User: The target is the core-binding (CB) domain-containing protein from Actinocatenispora sera.

Target sequence: MFRDYAEQWMRGQTFDESTRESVEYRVRKHLYPMLGDRPLSKINPGLIRDWDRSLYDVLSASTRSVVFAHLRAILGAAVDDEKIVKNPCTARSVRQPRH

Starting nanobody, numbered sequentially: QVQLVESGGGLVQAGGSLRLSCTASGRTSSIYVMAWFRQAPGKEREFLATVMWSNGSTYYMDSVKGRFTISRDKGKNTVYLQMDSLKPEDTAVYYCTAADDYDDGYAYWGQGTQVTVSS

The two are predicted to dock like this:
């Protein structure tokens, strides 16, 4: 499940304490409601577009950009760990919010 | 603190209609958006629609556009989901949610109301 991998990923990072608290908060708050209980292999570009749209009216553009960057980093690590073949955040149909 | 309570769920035949309500109480003055999600058994939570609190602007996911209507009544601190042309695949627990901080997003969630659509 995405939640289990994301928690492992956060534990493995070398964040300072304030960065760790902020990253953990944003990941748990904004990724887990729609994505946390999904198998990594089921997180496709369509789901990411739906997830991004669910936050569009709710978060500031800068917060959305940071949250998207966390998702991309976690799924990028999942590619490196051979848990998935391709990072769905890099699909042409998925647009990262401008910072 | 904000509390959200959904109501209006139930059993309905395919093609029928239901209207869900969600009433906010507590420190509600900073709420700027309310939304509906649903979760069917064995499936992941799905975003359906938003309504902006100040001006009533709405957005709908394609899966419900044209069949569902979100609206709000500011005087009653209530958001509604009118569901028409219901299908068995609309069977789910429906959740309302609210946001009052652009950095926190959806901070408050109701306990959900069950909607069951029989064929």
């Amino acid at each position: 499940m995405f939640r289990d991998y994301a928690e492992q990923w956060m534990r493995g990072q070398t964040f300072d304490e304030s960065t760790r608290e902020s990253v953990e908060y944003r990941v748990r708050k904004h990724l887990y409601p729609m994505l946390g209980d999904r198998p990594l292999s089921k997180i496709n570009p369509g789901l990411i577009r739906d997830w991004d749209r669910s936050l569009y009216d709710v978060l500031s553009a800068s917060t959305r950009s940071v949250v998207f960057a966390h998702l991309r980093a976690i799924l990028g690590a999942a590619v490196d760990d051979e848990k998935i073949v391709k990072n769905p955040c890099t699909a042409r149909s998925v647009r990262q919010p401008r910072h | 603190q904000v509390q959200l309570v959904e109501s209006g769920g139930g059993l309905v035949q395919a093609g029928g209609s239901l209207r869900l309500s969600c009433t906010a109480s507590g420190r509600t003055s900073s709420i700027y958006v309310m939304a509906w999600f649903r979760q069917a058994p064995g499936k992941e939570r799905e975003f359906l629609a938003t309504v902006m609190w100040s001006n009533g602007s709405t957005y709908y996911m394609d899966s419900v556009k044209g069949r569902f209507t979100i609206s709000r009544d500011k005087g009653k601190n209530t958001v509604y989901l009118q569901m028409d042309s219901l299908k068995p695949e609309d069977t789910a627990v429906y959740y309302c949610t609210a946001a009052d901080d652009y950095d926190d997003g959806y901070a408050y969630w109701g306990q959900g109301t069950q909607v069951t659509v029989s064929s």

Expert: All structures and binding effects here are computed predictions, not laboratory measurements.

User: What do p.Tyr102Phe, p.Asp103Gly and p.Tyr106Phe do in the binder's CDR3?

Expert: Tyr102 contacts target Leu59 and Ser60, Asp103 hydrogen-bonds to target Thr63, and Tyr106 bonds to the target's Ser54 backbone while touching Leu55 and Val58. The variant ranks about the same, so the start remains the working design. Those hydrogen bonds disappear, but added packing against target Val58 and Arg53 may compensate.

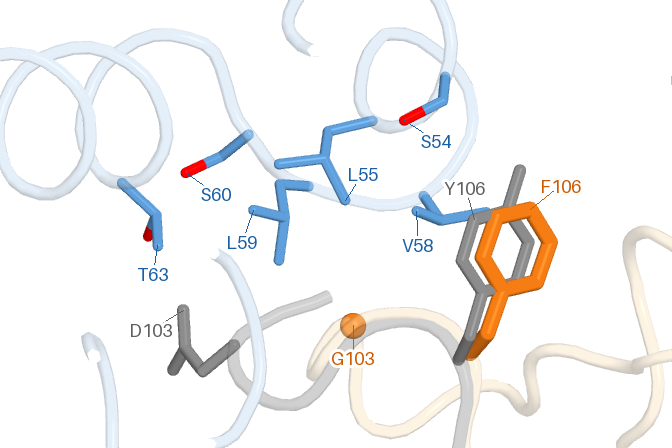
Substitutions p.Tyr106Phe and p.Asp103Gly, old side chains gray and new orange, with target Ser54, Val58 and Thr63 in blue. These views use one predicted model apiece and draw its polar contacts as dashes; the description keeps to bonds found in a majority of the models.

User: What about p.Val33Tyr in CDR1 with p.Ala107Glu in CDR3?

Expert: Val33 grazes target Asp57 and Val58, and Ala107 grazes target Lys29. The pair is expected to reduce affinity greatly. No reliable complex emerges, so contacts cannot explain why.

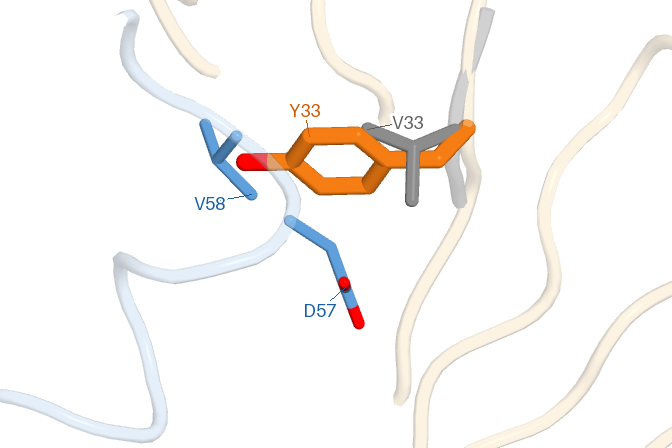
Substitution p.Val33Tyr, overlaid on the earlier pose, with target Asp57 and Val58.

User: And p.Tyr32Asp in CDR1 with p.Asp101Thr in CDR3?

Expert: Tyr32 rests against target Val58 and hydrogen-bonds to its backbone, while Asp101 only brushes it. This variant ranks far worse. Its placement is uncertain, perhaps because aspartate cannot cover the valine as an aromatic ring does.

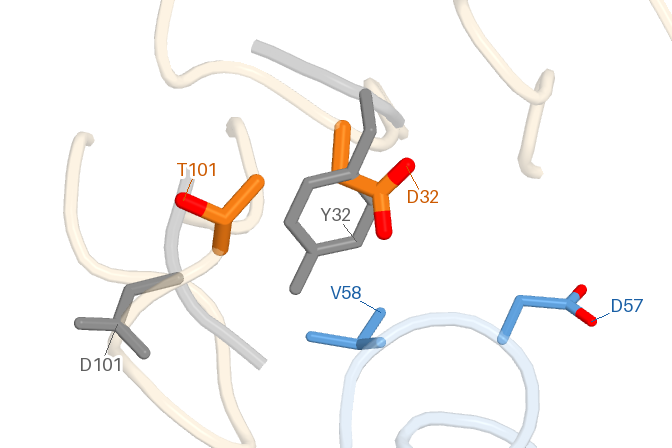
Substitutions p.Tyr32Asp and p.Asp101Thr on the earlier pose, with target Asp57 and Val58.

User: How does p.Met52Asp in CDR2 fare with p.Asp104Glu and p.Tyr106Trp in CDR3?

Expert: Met52 lies against target Asp57, Asp104 hydrogen-bonds to target Tyr25, and Tyr106 contacts target Ser54, Leu55 and Val58. The combination outperforms the start in silico and becomes the working design.

Trp106 keeps the Ser54 backbone bond and Val58 packing, while Asp52 has no stable partner. Glu104 reaches target Thr63 and Lys29, and binder Asp103 switches to target Tyr25 and Lys29. The longer glutamate may seat the loop better, though no substitution is tested alone.

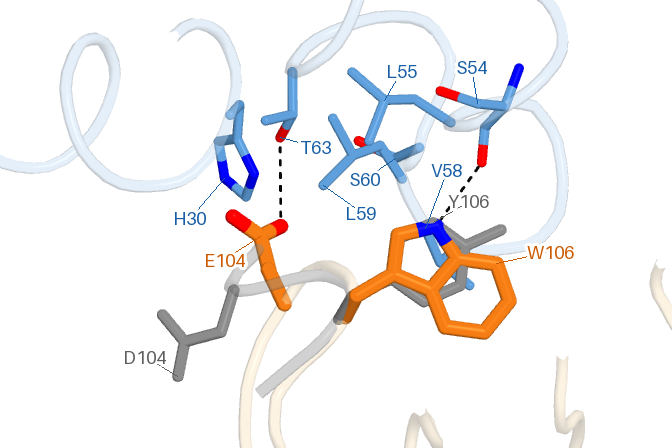
Substitutions p.Asp104Glu and p.Tyr106Trp with target Ser54, Val58 and Thr63.

User: What follows from p.Tyr32His, p.Asp103Ala and, in CDR2, p.Tyr59Arg?

Expert: Tyr32 now only skims target Asp57 and Val58, and Tyr59 leans on target Arg53. Asp103 bonds to target Tyr25 and forms a salt bridge with target Lys29. The variant is predicted to bind more weakly. Arg59 gains a salt bridge to Asp57 and a bond to the Arg53 backbone, but these may not make up for alanine losing both polar contacts.

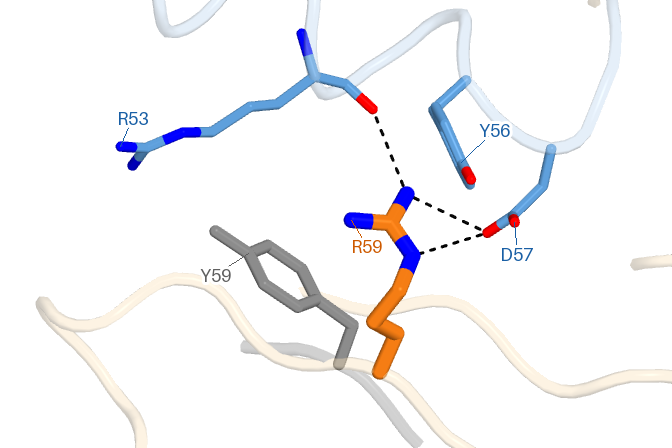
Substitution p.Tyr59Arg with target Arg53, Tyr56 and Asp57.

User: What about p.Asp103Arg with p.Glu104Asp?

Expert: Asp103 engages target Tyr25 and Lys29, and Glu104 engages target Thr63 and Lys29. The pair underperforms in silico. Arg103 finds no lasting partner, and Asp104 trades its contacts for target Tyr25 and Leu59. Placing a positive charge near the lysine plausibly contributes.

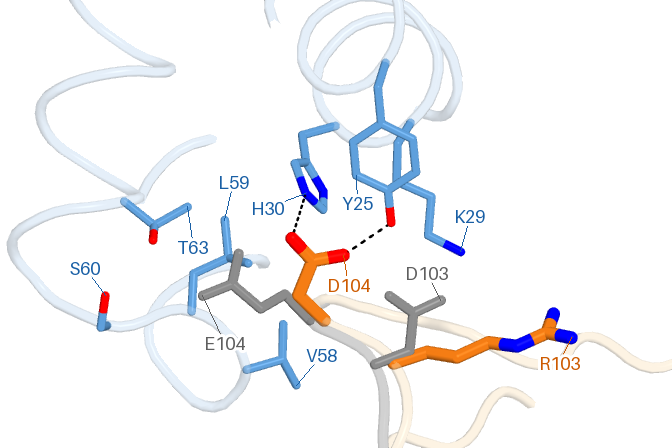
Substitutions p.Glu104Asp and p.Asp103Arg with target Tyr25, Lys29 and Thr63.

User: And p.Val33Thr with p.Ala107Val?

Expert: Val33 lightly touches target Asp57 and Val58, as Ala107 does target Lys29. This variant ranks better and is the new working design.

Neither new side chain makes much contact, so the benefit may be indirect. Binder Tyr32 and Tyr102 gain packing against Val58, and Asp103 leaves target Tyr25 and Lys29 to hydrogen-bond with target Val58, Ser60 and Thr63.

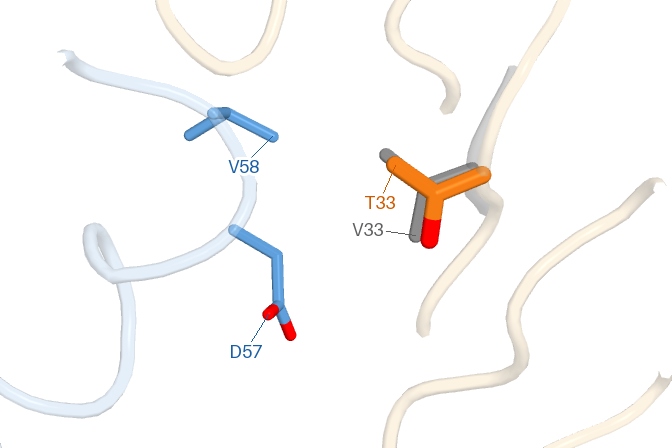
Substitution p.Val33Thr with target Asp57 and Val58.

User: What do p.Asp103Glu and p.Trp106Ser do?

Expert: Asp103 holds those new bonds, while Trp106 covers target Val58 and bonds to the target's Ser54 backbone. Much weaker binding is predicted. The complex is unresolved, possibly because serine is too small to replace the indole ring.

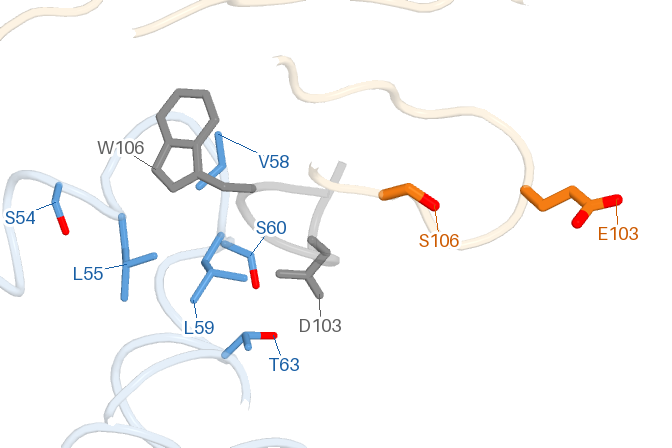
Substitutions p.Asp103Glu and p.Trp106Ser on the earlier pose, with target Ser54, Val58 and Ser60.

User: How about p.Thr50Gly in CDR2 with p.Tyr102Ile and p.Trp106Glu?

Expert: Thr50 grazes target Asp57, Tyr102 lies against target Val58 and Ser60, and Trp106 contacts target Ser54 and Val58. The variant underperforms badly in silico. It has no dependable placement, and a charge beside the nonpolar valine could be one cause.

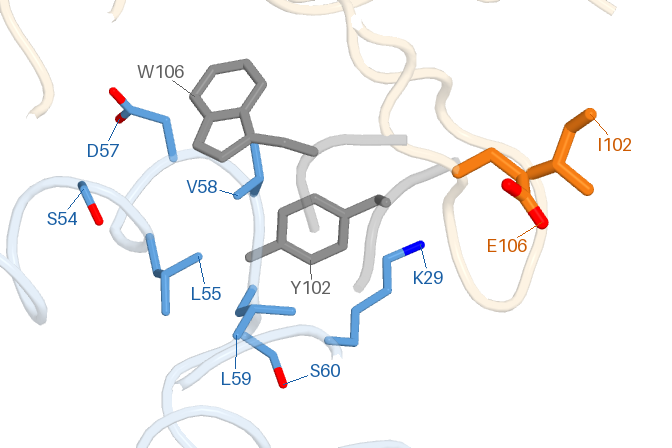
Substitutions p.Trp106Glu and p.Tyr102Ile on the earlier pose, with target Ser54, Val58 and Ser60.

User: And p.Thr50Arg, p.Tyr102Asn and p.Asp103Asn?

Expert: Thr50 sits by target Asp57, while Tyr102 and Asp103 both contact target Val58 and Ser60. Together these substitutions are expected to reduce affinity sharply. With no trustworthy structure, crowding by arginine, a lost ring and a lost charge all remain possible reasons.

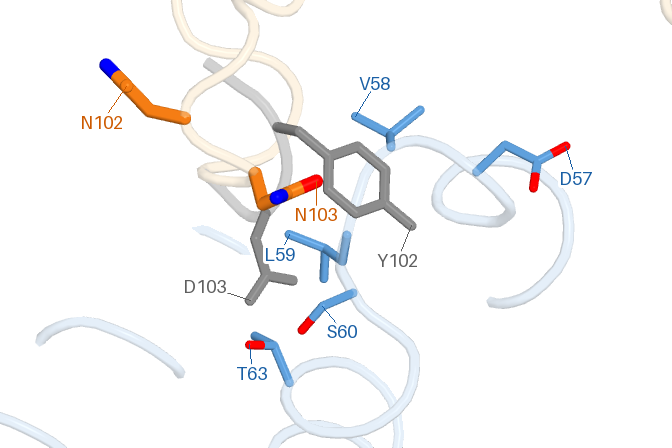
Substitutions p.Asp103Asn and p.Tyr102Asn with target Val58, Ser60 and Thr63.

User: What happens with p.Thr33Asn, p.Asp103Glu and p.Val107Thr?

Expert: Thr33 brushes target Val58, Asp103 bonds to target Val58, Ser60 and Thr63, and Val107 has no stable contact. This set is expected to enhance affinity and becomes the working design.

Glu103 bonds to target Tyr25 and forms a salt bridge with target Lys29, which also hydrogen-bonds to binder Thr107. Asn33 stays peripheral, Tyr32 regains its Val58 backbone bond, and Tyr102 loses its packing. Better pairing around the lysine may explain the gain. Since Glu103 is tolerated here, Ser106 looks the likelier culprit in their earlier pairing.

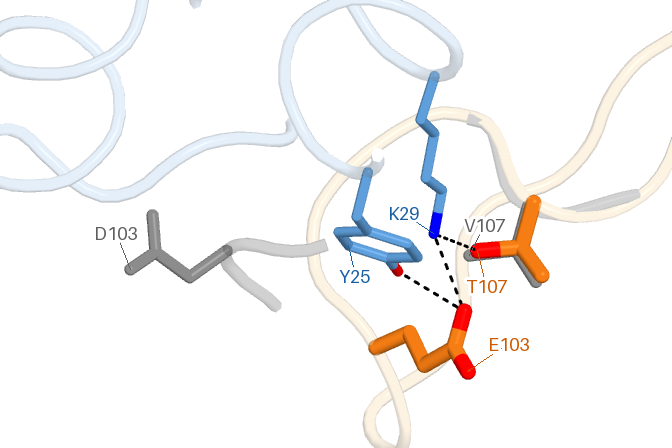
Substitutions p.Asp103Glu and p.Val107Thr with target Tyr25 and Lys29, the old binder overlaid on the new pose.

User: What about p.Asn33Arg, p.Glu103Phe and, in CDR3, p.Gly105Gln?

Expert: Asn33 skims target Asp57 and Val58, Glu103 pairs with target Tyr25 and Lys29, and Gly105 bonds backbone to backbone with Val58. The result ranks far worse. No clear binding mode appears. Phenylalanine cannot keep the salt bridge, and a side chain at 105 may obstruct the close backbone approach.

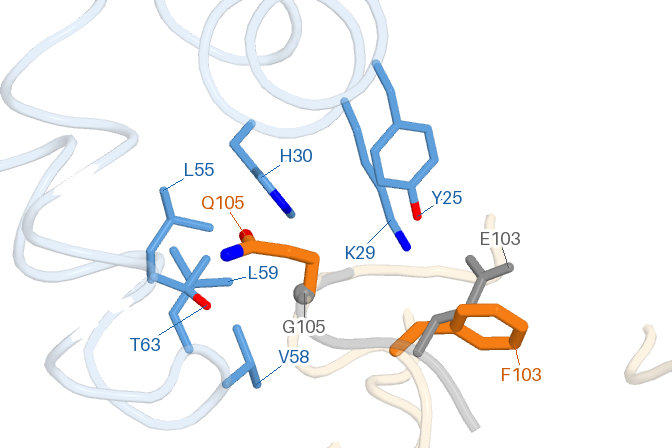
Substitutions p.Gly105Gln and p.Glu103Phe on the earlier pose, with target Tyr25, Lys29 and Val58.

User: And p.Tyr59Ser, p.Gly105Gln and p.Thr107Glu?

Expert: The original residues contact target Arg53, Val58 and Lys29, respectively. This variant is predicted to bind far more weakly. Its docking is uncertain, and the recurring Gln105 is a suspect, although the other substitutions may matter too.

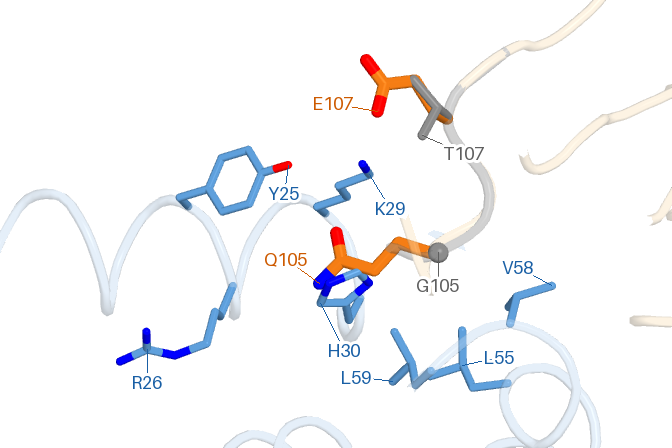
Substitutions p.Gly105Gln and p.Thr107Glu on the earlier pose, with target Lys29 and Val58.

User: How do p.Tyr32Asn and p.Trp106Arg fare?

Expert: Both rings press against target Val58, and they bond to the target backbone at Val58 and Ser54, respectively. In silico, the pair underperforms severely. The binder cannot be placed reliably, probably because the valine loses both aromatic partners.

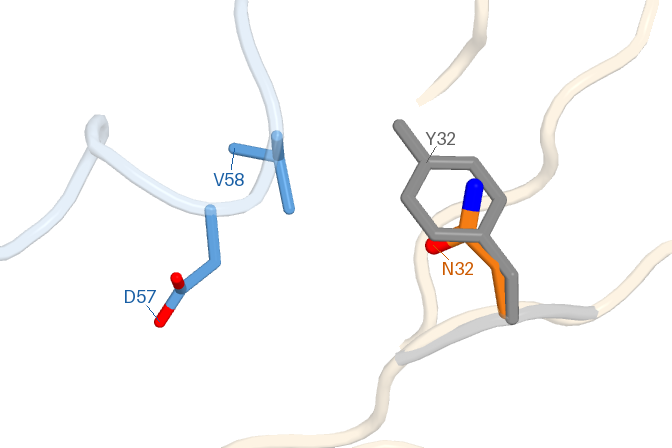
Substitution p.Tyr32Asn on the earlier pose, with target Asp57 and Val58.

User: What do p.Glu104Asp, p.Trp106Phe and p.Thr107Asp do?

Expert: Glu104 bonds to target Lys29, Ser60 and Thr63, Trp106 to target Ser54, and Thr107 to Lys29. A large reduction in affinity is expected. No credible complex results. Aspartate has less reach than glutamate and phenylalanine lacks a side-chain hydrogen-bond donor, so modest losses may add up.

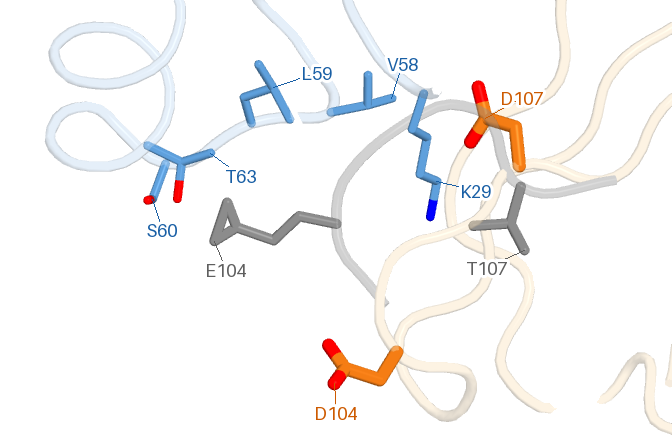
Substitutions p.Glu104Asp and p.Thr107Asp on the earlier pose, with target Lys29, Ser60 and Thr63.

User: And p.Tyr32Leu, p.Gly105Ala and p.Trp106Tyr?

Expert: All three original residues contact target Val58. The variant ranks far worse, and its geometry is undetermined. Tyr106 is compatible with the starting interface, so suspicion falls more on the added methyl at 105 or the missing ring at 32.

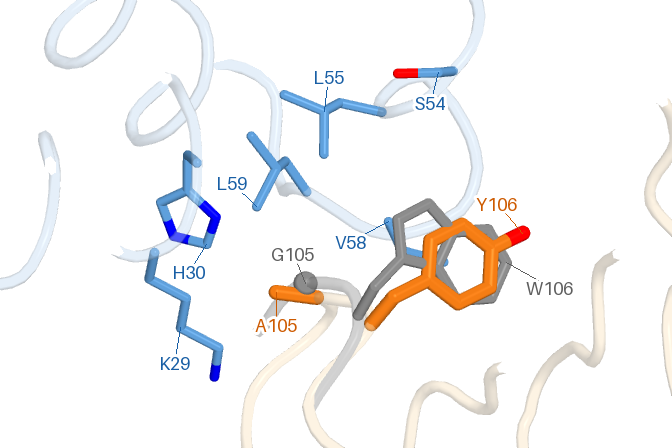
Substitutions p.Trp106Tyr and p.Gly105Ala on the earlier pose, with target Ser54 and Val58.

User: Which design is best overall?

Expert: The working design carrying p.Val33Asn, p.Met52Asp, p.Asp103Glu, p.Asp104Glu, p.Tyr106Trp and p.Ala107Thr ranks far better than the start, with a confidently predicted interface.

Its sequence: QVQLVESGGGLVQAGGSLRLSCTASGRTSSIYNMAWFRQAPGKEREFLATVDWSNGSTYYMDSVKGRFTISRDKGKNTVYLQMDSLKPEDTAVYYCTAADDYEEGWTYWGQGTQVTVSS

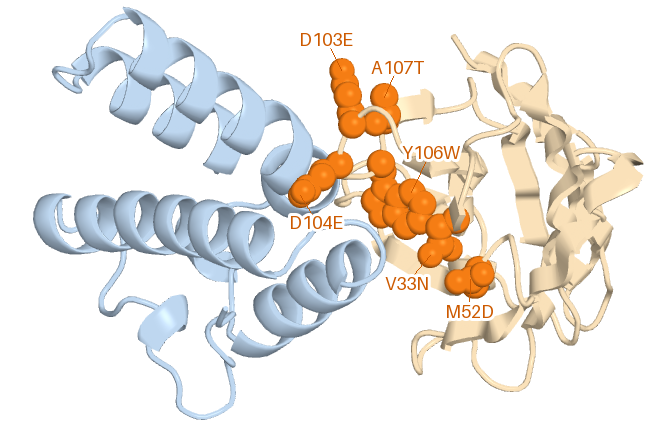
The whole final complex, target pale blue and binder pale orange, with side chains that differ from the start as orange spheres.

User: What does this target want from a binder?

Expert: The predictions favor surrounding target Val58 with aromatic side chains that also donate hydrogen bonds, as binder Tyr32 and Trp106 do, with Gly105 allowing the backbones to meet. They favor Glu103 and Thr107 facing target Lys29, and Glu104 reaching target Ser60 and Thr63.

Outside that patch, binder Tyr59 lies against target Arg53. The framework contributes too, though it is never varied: Phe37 and Phe47 cover target Met34 and Ser54, Met61 touches target Asp50, and Glu44 pairs with target Arg38.

The predictions disfavor replacing Tyr32, adding a side chain at 105, putting small or charged residues at 106, or placing an acid at 107. Each preference is inferred from substitutions made in combination.